# Reading the interface of a minibinder for a dTTP/UTP pyrophosphatase

The starting design is a 75-residue minibinder whose two helices and connecting loop lie against a dTTP/UTP pyrophosphatase from Clostridia.

Target: MILASRSPRRIELLKKLVSSFKIIIPEVEEIKVGNAELICLENAKLKAFAVAKNFPDEVVIGADTVVALNGEILGKPIDKAQNELFLKKLSGSVHEVLTGYAVIFGKKEFFGIEKTQVIFNDLSETEILDYVSSEDGLDKAGGYAIQNGKFVKKIVGSYDNVVGFPTERIENILKDLKVIV

Starting design: NKELKKADKEYKKIEKYLLARMDDISKEVNKNFKEDGIYSGDRKEYDKLMKVVRKLNRKYMKAKKEYEKIKKLLQ

Predicted starting complex, target first:
């Protein structure tokens, strides 16, 4: 089994489902434009296929996570200033986290998306600036980590999906493929 | 700055065109998601559309990068 990702968060979440797997970092040109559904689905598929083409006898898993606020896609911040801007936009609002997934095993292919609504607290300027200074959000869509309990008021859907991996859906696919029990 | 305004206008024209084409394709793909998010569309049709999407994405990213470069030089 191969995870086509460099994400430490996806590595930890897949460990909940399987005892061991290989990590192979996909080399792909990700799409950055389109609606959130298209972006996360196609990028997940590109990542999975880039690895799967060389490993036909392995289950290969790819994923891609997009944050959408009122139709605006909040990618990974390019710098601290953009990270601060993202957190100000997200403060006191509701946004969606979408994770596209692709599971490939030979000719068997499973694609889809999972959506989760995230409701943010009102964030003080101090809370935003402290988090931005940590640089923890720079490698994350939307510029934040869900593990920061002070940011998130409520989640409607899957916590693991917000972290970046639709664990329950992947588990069901792996059971259907009979690679886990 | 007249030159910056001209570059901005040209970029926004290209941006509008490329995003409109991407949106049309996005709507077509979105028709094939089940309520639970599983993608149920024809794989060959999807792959055909994604070849176009990837080409448009490259054109957009190239145009955006060039515009941001011009903006920095003229500020």
């Amino acid at each position: 089994m191969i995870l086509a990702s460099r994400s430490p968060r996806r590595i930890e979440l897949l460990k909940k489902l399987v005892s061991s797997f290989k990590i192979i970092i996909p080399e792909v040109e990700e799409i950055k434009v389109g609606n959130a559904e298209l972006i996360c689905l196609e990028n997940a598929k590109l990542k999975a296929f880039a690895v799967a083409k060389n490993f036909p006898d392995e289950v290969v898993i790819g994923a891609d996570t997009v944050v959408a606020l009122n139709g605006e896609i909040l990618g990974k911040p390019i710098d601290k200033a953009q990270n601060e801007l993202f957190l100000k936009k997200l403060s006191g609002s509701v946004h969606e986290v979408l994770t596209g997934y692709a599971v490939i095993f030979g000719k068997k292919e499973f694609f889809g998306i999972e959506k989760t609504q995230v409701i943010f607290n009102d964030l003080s300027e101090t809370e935003i600036l402290d988090y931005v200074s940590s640089e923890d959000g720079l490698d994350k869509a939307g510029g934040y980590a869900i593990q920061n309990g002070k940011f998130v008021k409520k989640i409607v859907g899957s916590y693991d999906n917000v972290v970046g991996f639709p664990t329950e859906r992947i588990e069901n696919i792996l059971k259907d493929l009979k690679v886990i029990v | 700055n007249k030159e910056l305004k001209k570059a901005d206008k040209e970029y926004k024209k290209i941006e509008k065109y490329l995003l409109a084409r991407m949106d049309d394709i996005s709507k077509e793909v979105n028709k094939n998601f089940k309520e639970d998010g599983i993608y149920s569309g024809d794989r060959k049709e999807y792959d055909k559309l994604m070849k176009v999407v990837r080409k448009l994405n490259r054109k957009y990213m190239k145009a955006k990068k060039e515009y941001e470069k011009i903006k920095k030089l003229l500020q």

The binder's first helix runs past the target's V33–N35 loop and L38. In the connecting loop, binder F33 rests against target E37, L41 and I113, while binder G37 and Y39 form backbone hydrogen bonds with target strand residues I113 and F111. The second helix covers target L38, L41 and I31 and makes salt bridges to target E109, K45, E42 and E29.

All structures and binding changes here come from a computational model, and none is measured. Each mutant is built on the current lead, initially the starting design, and compared with it.

## D24I

D24I is predicted to be beneficial and becomes the current lead. Neither the aspartate nor the isoleucine at this first-helix position keeps in touch with the target, so contacts do not explain the gain. An indirect effect is possible, since the mutation removes a charge and aspartate is a poor helix former.

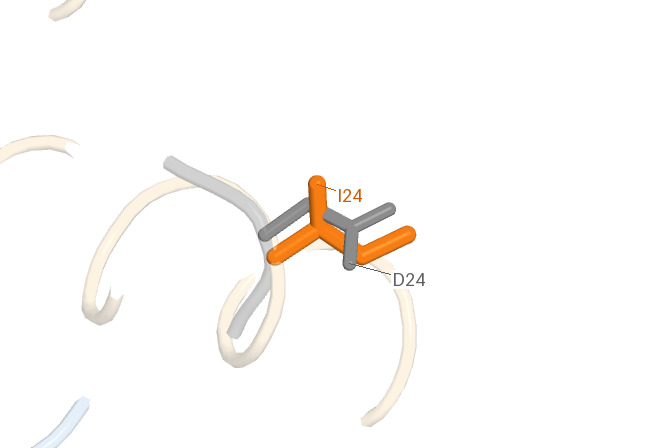
Binder D24I has no target residue near enough to draw; close-ups show the old side chain in gray, the new in orange and target residues in blue. Each close-up shows one of several predicted models, with close polar atoms joined by dashes; some don't hold up in repeat predictions, and the text doesn't count them.

## S26Y

The S26Y mutant ranks worse and is dropped. Binder S26, in the first helix, lies against target N35 and hydrogen-bonds to its backbone. Tyrosine bonds to the target's V33 backbone instead and spreads over G34, N35 and L38. Some contacts appear elsewhere, but binder M22, Y39 and M50 each lose one, suggesting that the ring is accommodated at the expense of other packing.

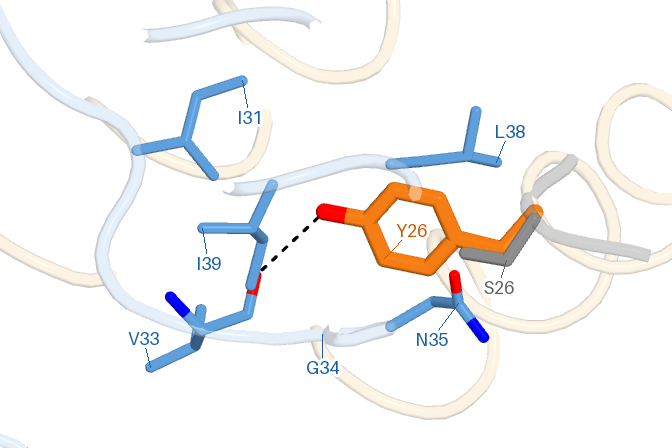
Binder S26Y beside target V33, G34, N35 and L38.

## N30M

N30M ranks far worse, leaving the lead unchanged. One turn further along the helix, binder N30 only grazes target N35 and E37, and methionine does little more at E37 and L38. Meanwhile, binder S26 loses its hydrogen bond and binder F33 loses contact with target E37. The longer, nonpolar side chain may disturb its neighbours while offering little itself.

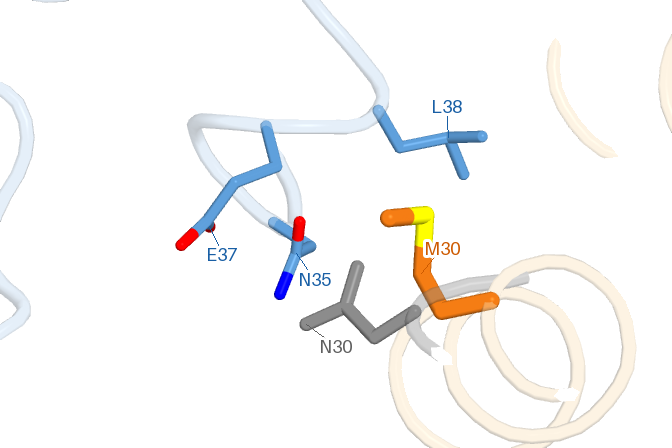
Binder N30M near target N35, E37 and L38.

## F33M

F33M is predicted to be deleterious and is not kept. The binder's phenylalanine spans target E37, L41 and I113, whereas methionine reaches only L41. The binder settles differently, losing the backbone hydrogen bonds from its D36 to target R169 and from its G37 to target I113. A broad, rigid ring probably positions this loop better than a flexible chain does.

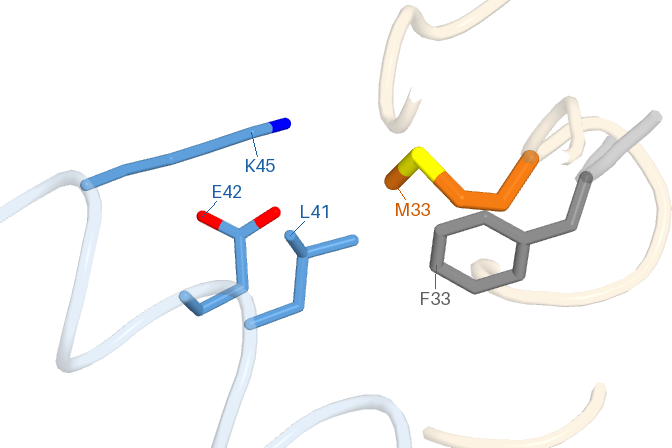
Binder F33M with target L41, E42 and K45, the old binder overlaid on the new pose.

## S26N/I38Q

Together, S26N and I38Q rank better, and both join D24I in the current lead. Binder N26 gives up serine's hydrogen bond but lies against target L38 as well as N35, and binder D23 gains a hydrogen bond to that same N35. In the binder's loop, Q38 only skims the target strands around Y101 and F111, much as isoleucine does, and a polar side chain may suit such a loosely covered spot. The credit cannot be divided between the two mutations.

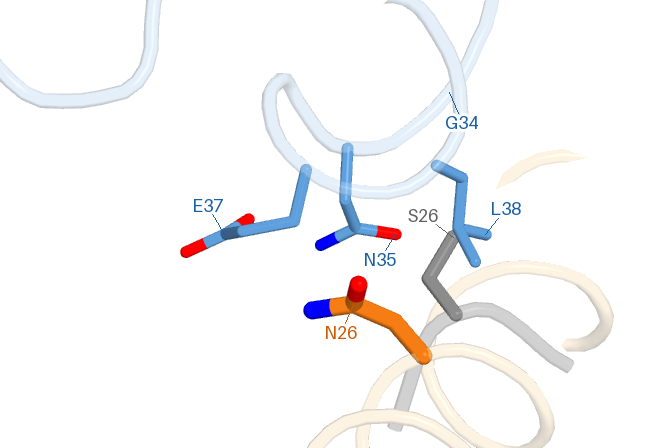
Binder S26N among target G34, N35, E37 and L38.

## Y39L

Y39L is predicted to be strongly deleterious, so tyrosine stays. Leucine still touches target F111, but this loop position loses its backbone hydrogen bond to that residue. Although side chains take no direct part in such a bond, the aromatic ring plausibly holds the binder's backbone where it can pair with the target strand.

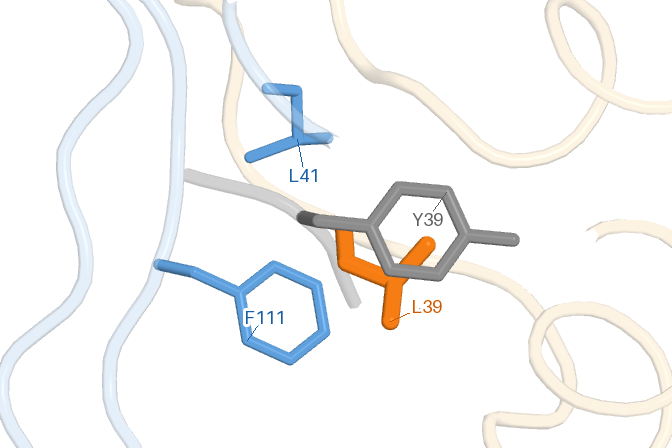
Binder Y39L next to target L41 and F111.

## D36N

The D36N mutant ranks far worse and is set aside. Both versions of this loop residue keep a backbone hydrogen bond to target R169, so the local contacts offer no explanation. Losing a negative charge near the arginine is one possible cost. Further away, binder N57 also loses its hydrogen bonds to the backbone of target K32 and V33.

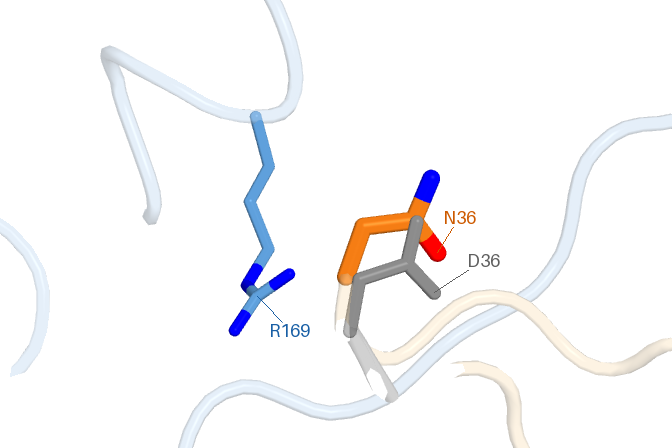
Binder D36N alongside target R169.

## D23S

D23S is predicted to be neutral, and the lead retains aspartate. Binder D23, in the first helix, hydrogen-bonds to target N35, which the shorter serine only brushes. That bond appears to be worth little, perhaps because water can satisfy both partners about as well.

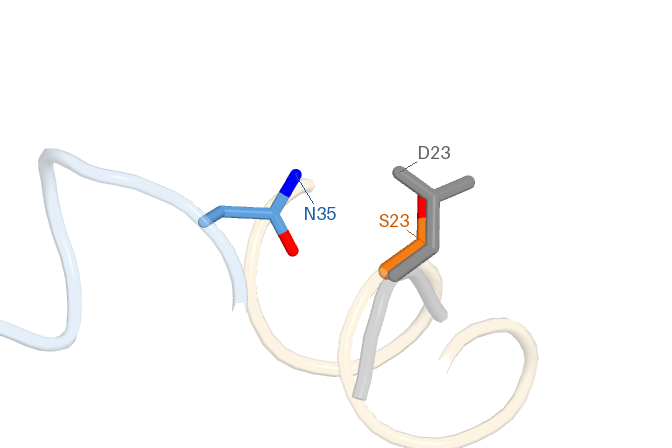
Binder D23S near target N35.

## F33M in the N26/Q38 background

On this lead, F33M ranks far worse and is rejected. As before, methionine keeps target L41 but fails to reach I113, and binder N57 also loses its packing against target V33. Seeing a penalty in two backgrounds strengthens the inference that the ring is valuable for bridging the target's helix and strand.

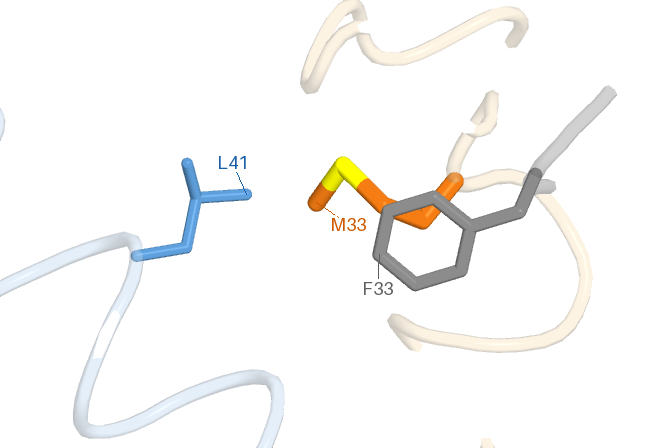
Binder F33M with target L41, the old binder overlaid on the new pose.

## N26M

A large predicted penalty follows N26M, and asparagine is retained. Methionine trades target N35 for E37 while still touching L38, and the binder moves on the target. Binder V29 comes off target L38, and binder D23 loses its hydrogen bond and ends up near the negatively charged target E37. Like tyrosine, methionine seems too large for this position.

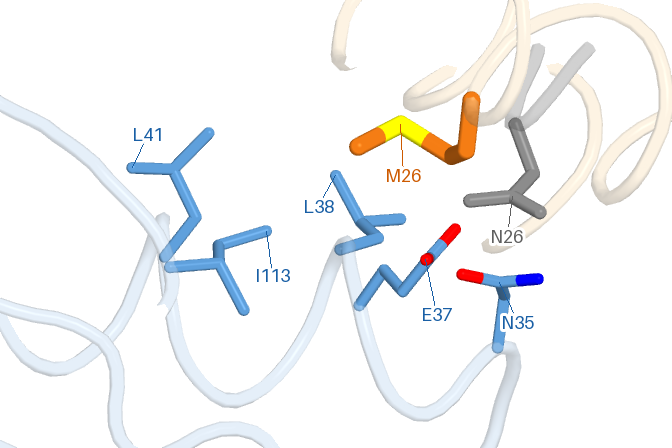
Binder N26M with target N35, E37, L38, L41 and I113.

## N30F

N30F ranks far worse and is discarded. Where binder N30 makes only glancing contact with target E37, phenylalanine lies against E37, L38, L41 and I113. The added contacts do not account for the result, although the ring could crowd binder F33, which already uses target L41 and I113. As with N30M, a larger hydrophobic residue is disfavored here.

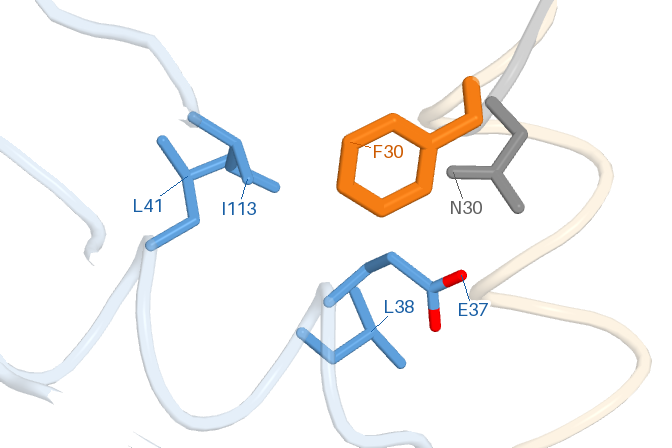
Binder N30F among target E37, L38, L41 and I113.

## N26Y/F33M

The N26Y/F33M pair is predicted to be strongly deleterious, and neither mutation is kept. Binder Y26 again hydrogen-bonds to the target's V33 backbone, while binder M33 touches target L38 and L41 but misses I113. The binder repositions, forming new bonds to the target strand but losing those to target N35 from D23 and to target R169 from D36. Both substitutions rank worse singly in earlier comparisons, so both may contribute.

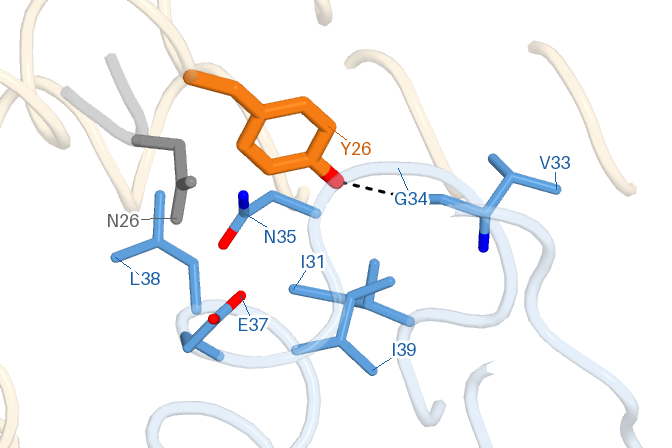
Binder N26Y with target I31, V33, G34, N35, E37, L38 and I39.

## M50L

Despite its conservative look, M50L ranks far worse, and the lead stands. Both side chains sit in the second helix against target L38 and E42. The losses lie elsewhere, including binder N26's contact with target L38 and binder Y39's backbone bond to target F111. Branched leucine may fit less easily than flexible methionine, nudging the rest of the interface out of place.

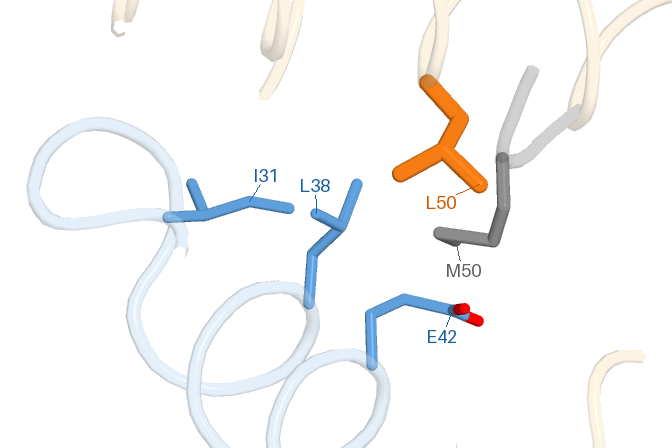
Binder M50L against target I31, L38 and E42.

## N26Y/D36N

Combining N26Y with D36N gives a mutant that ranks far worse and is not carried forward. Binder Y26 leaves target L38 to lie on N35 and E37, and binder N36 has no lasting contact with the target. Binder N57 also loosens its hold on the target loop, as it does with D36N alone. That mutation is strongly deleterious by itself in the predictions, so tyrosine's share is unclear.

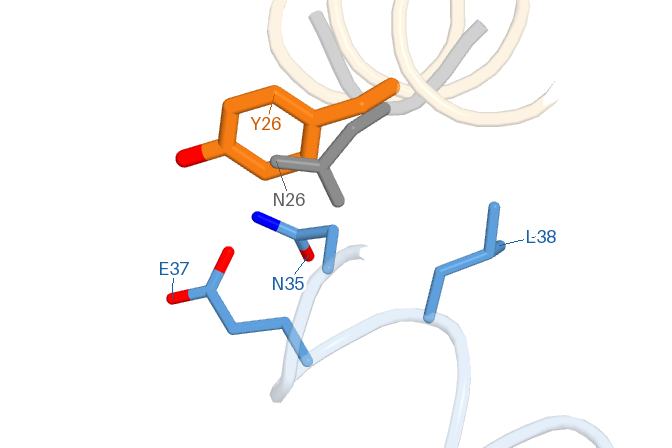
Binder N26Y near target N35, E37 and L38.

## R58Y

R58Y ranks about level with the current lead, which keeps arginine. The binder's second helix loses its salt bridge to target E29, and tyrosine finds no replacement partner. This ion pair at the rim of the interface probably contributes little, as is common for charges exposed to water.

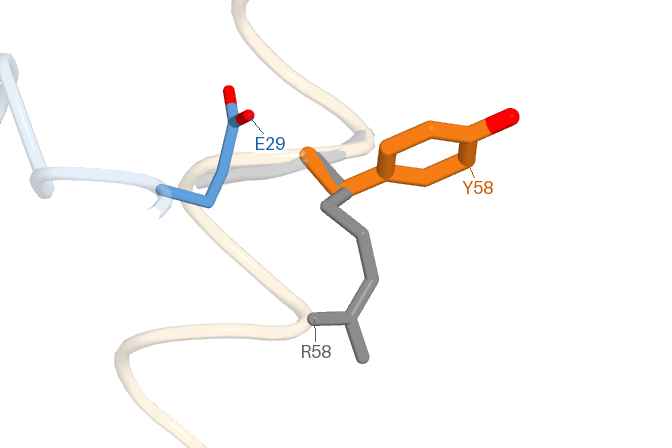
Binder R58Y near target E29.

## Y60F

The predicted effect of Y60F is neutral, and it is not adopted. Either ring at this second-helix position rests against target V33. The contact is nonpolar, so the tyrosine hydroxyl appears dispensable.

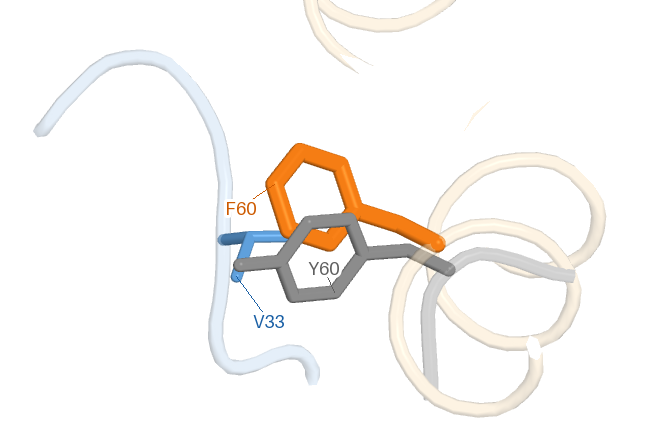
Binder Y60F beside target V33.

## D23S/R43L

D23S/R43L leaves the ranking essentially unchanged, and the lead stays as it is. Serine again gives up the hydrogen bond to target N35. At the start of the binder's second helix, leucine keeps arginine's contact with target F111 but loses its salt bridge to target E109. It also removes a positive charge near target K45, and that relief may offset the lost attraction. Since D23S alone is neutral, R43L probably has little net effect.

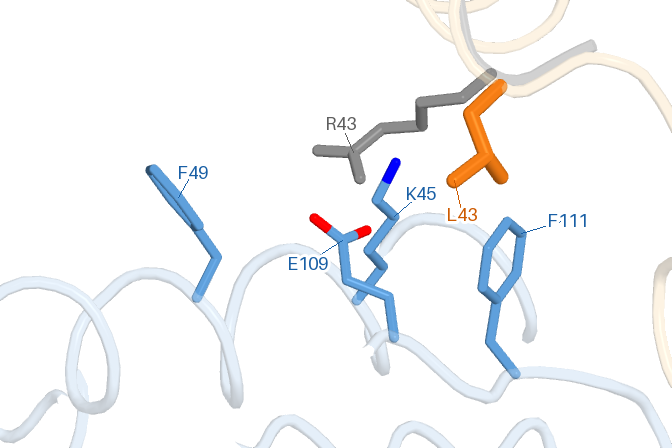
Binder R43L with target K45, F49, E109 and F111.

## The resulting design

The best design overall is D24I/S26N/I38Q. It ranks far better than the starting design, and its interface is predicted with confidence.

Final design: NKELKKADKEYKKIEKYLLARMDIINKEVNKNFKEDGQYSGDRKEYDKLMKVVRKLNRKYMKAKKEYEKIKKLLQ

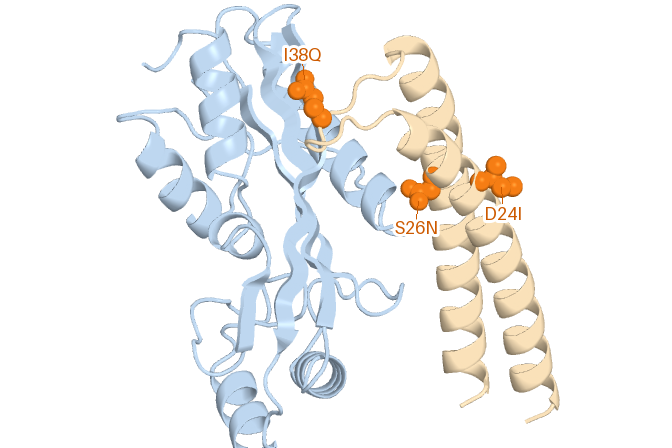
The final complex, with the target in pale blue, the binder in pale orange and side chains that differ from the start as orange spheres.

## What this target wants from a binder

The predictions favor a binder loop held against the target's strand, with aromatic F33 bridging target L41 and I113, aromatic Y39 on target F111, and negatively charged D36 near target R169. In the second helix, they prefer methionine to leucine at binder position 50, over target L38 and E42. Binder G37, Y46, D47, R54 and N57 also make hydrogen bonds or salt bridges, but their importance is untested.

In the first helix, the predictions favor compact, polar side chains facing target N35, E37 and L38: asparagine at binder position 30, and asparagine at 26 when paired with Q38. Isoleucine is preferred at binder position 24 for reasons the contacts do not reveal, while binder positions 23, 43, 58 and 60 tolerate the substitutions tried.

The changes to avoid, by these predictions, are bulky residues at binder positions 26 and 30, aliphatic replacements for the loop's aromatic rings, leucine at 50 and loss of the charge at 36, even when the new side chain touches more of the target.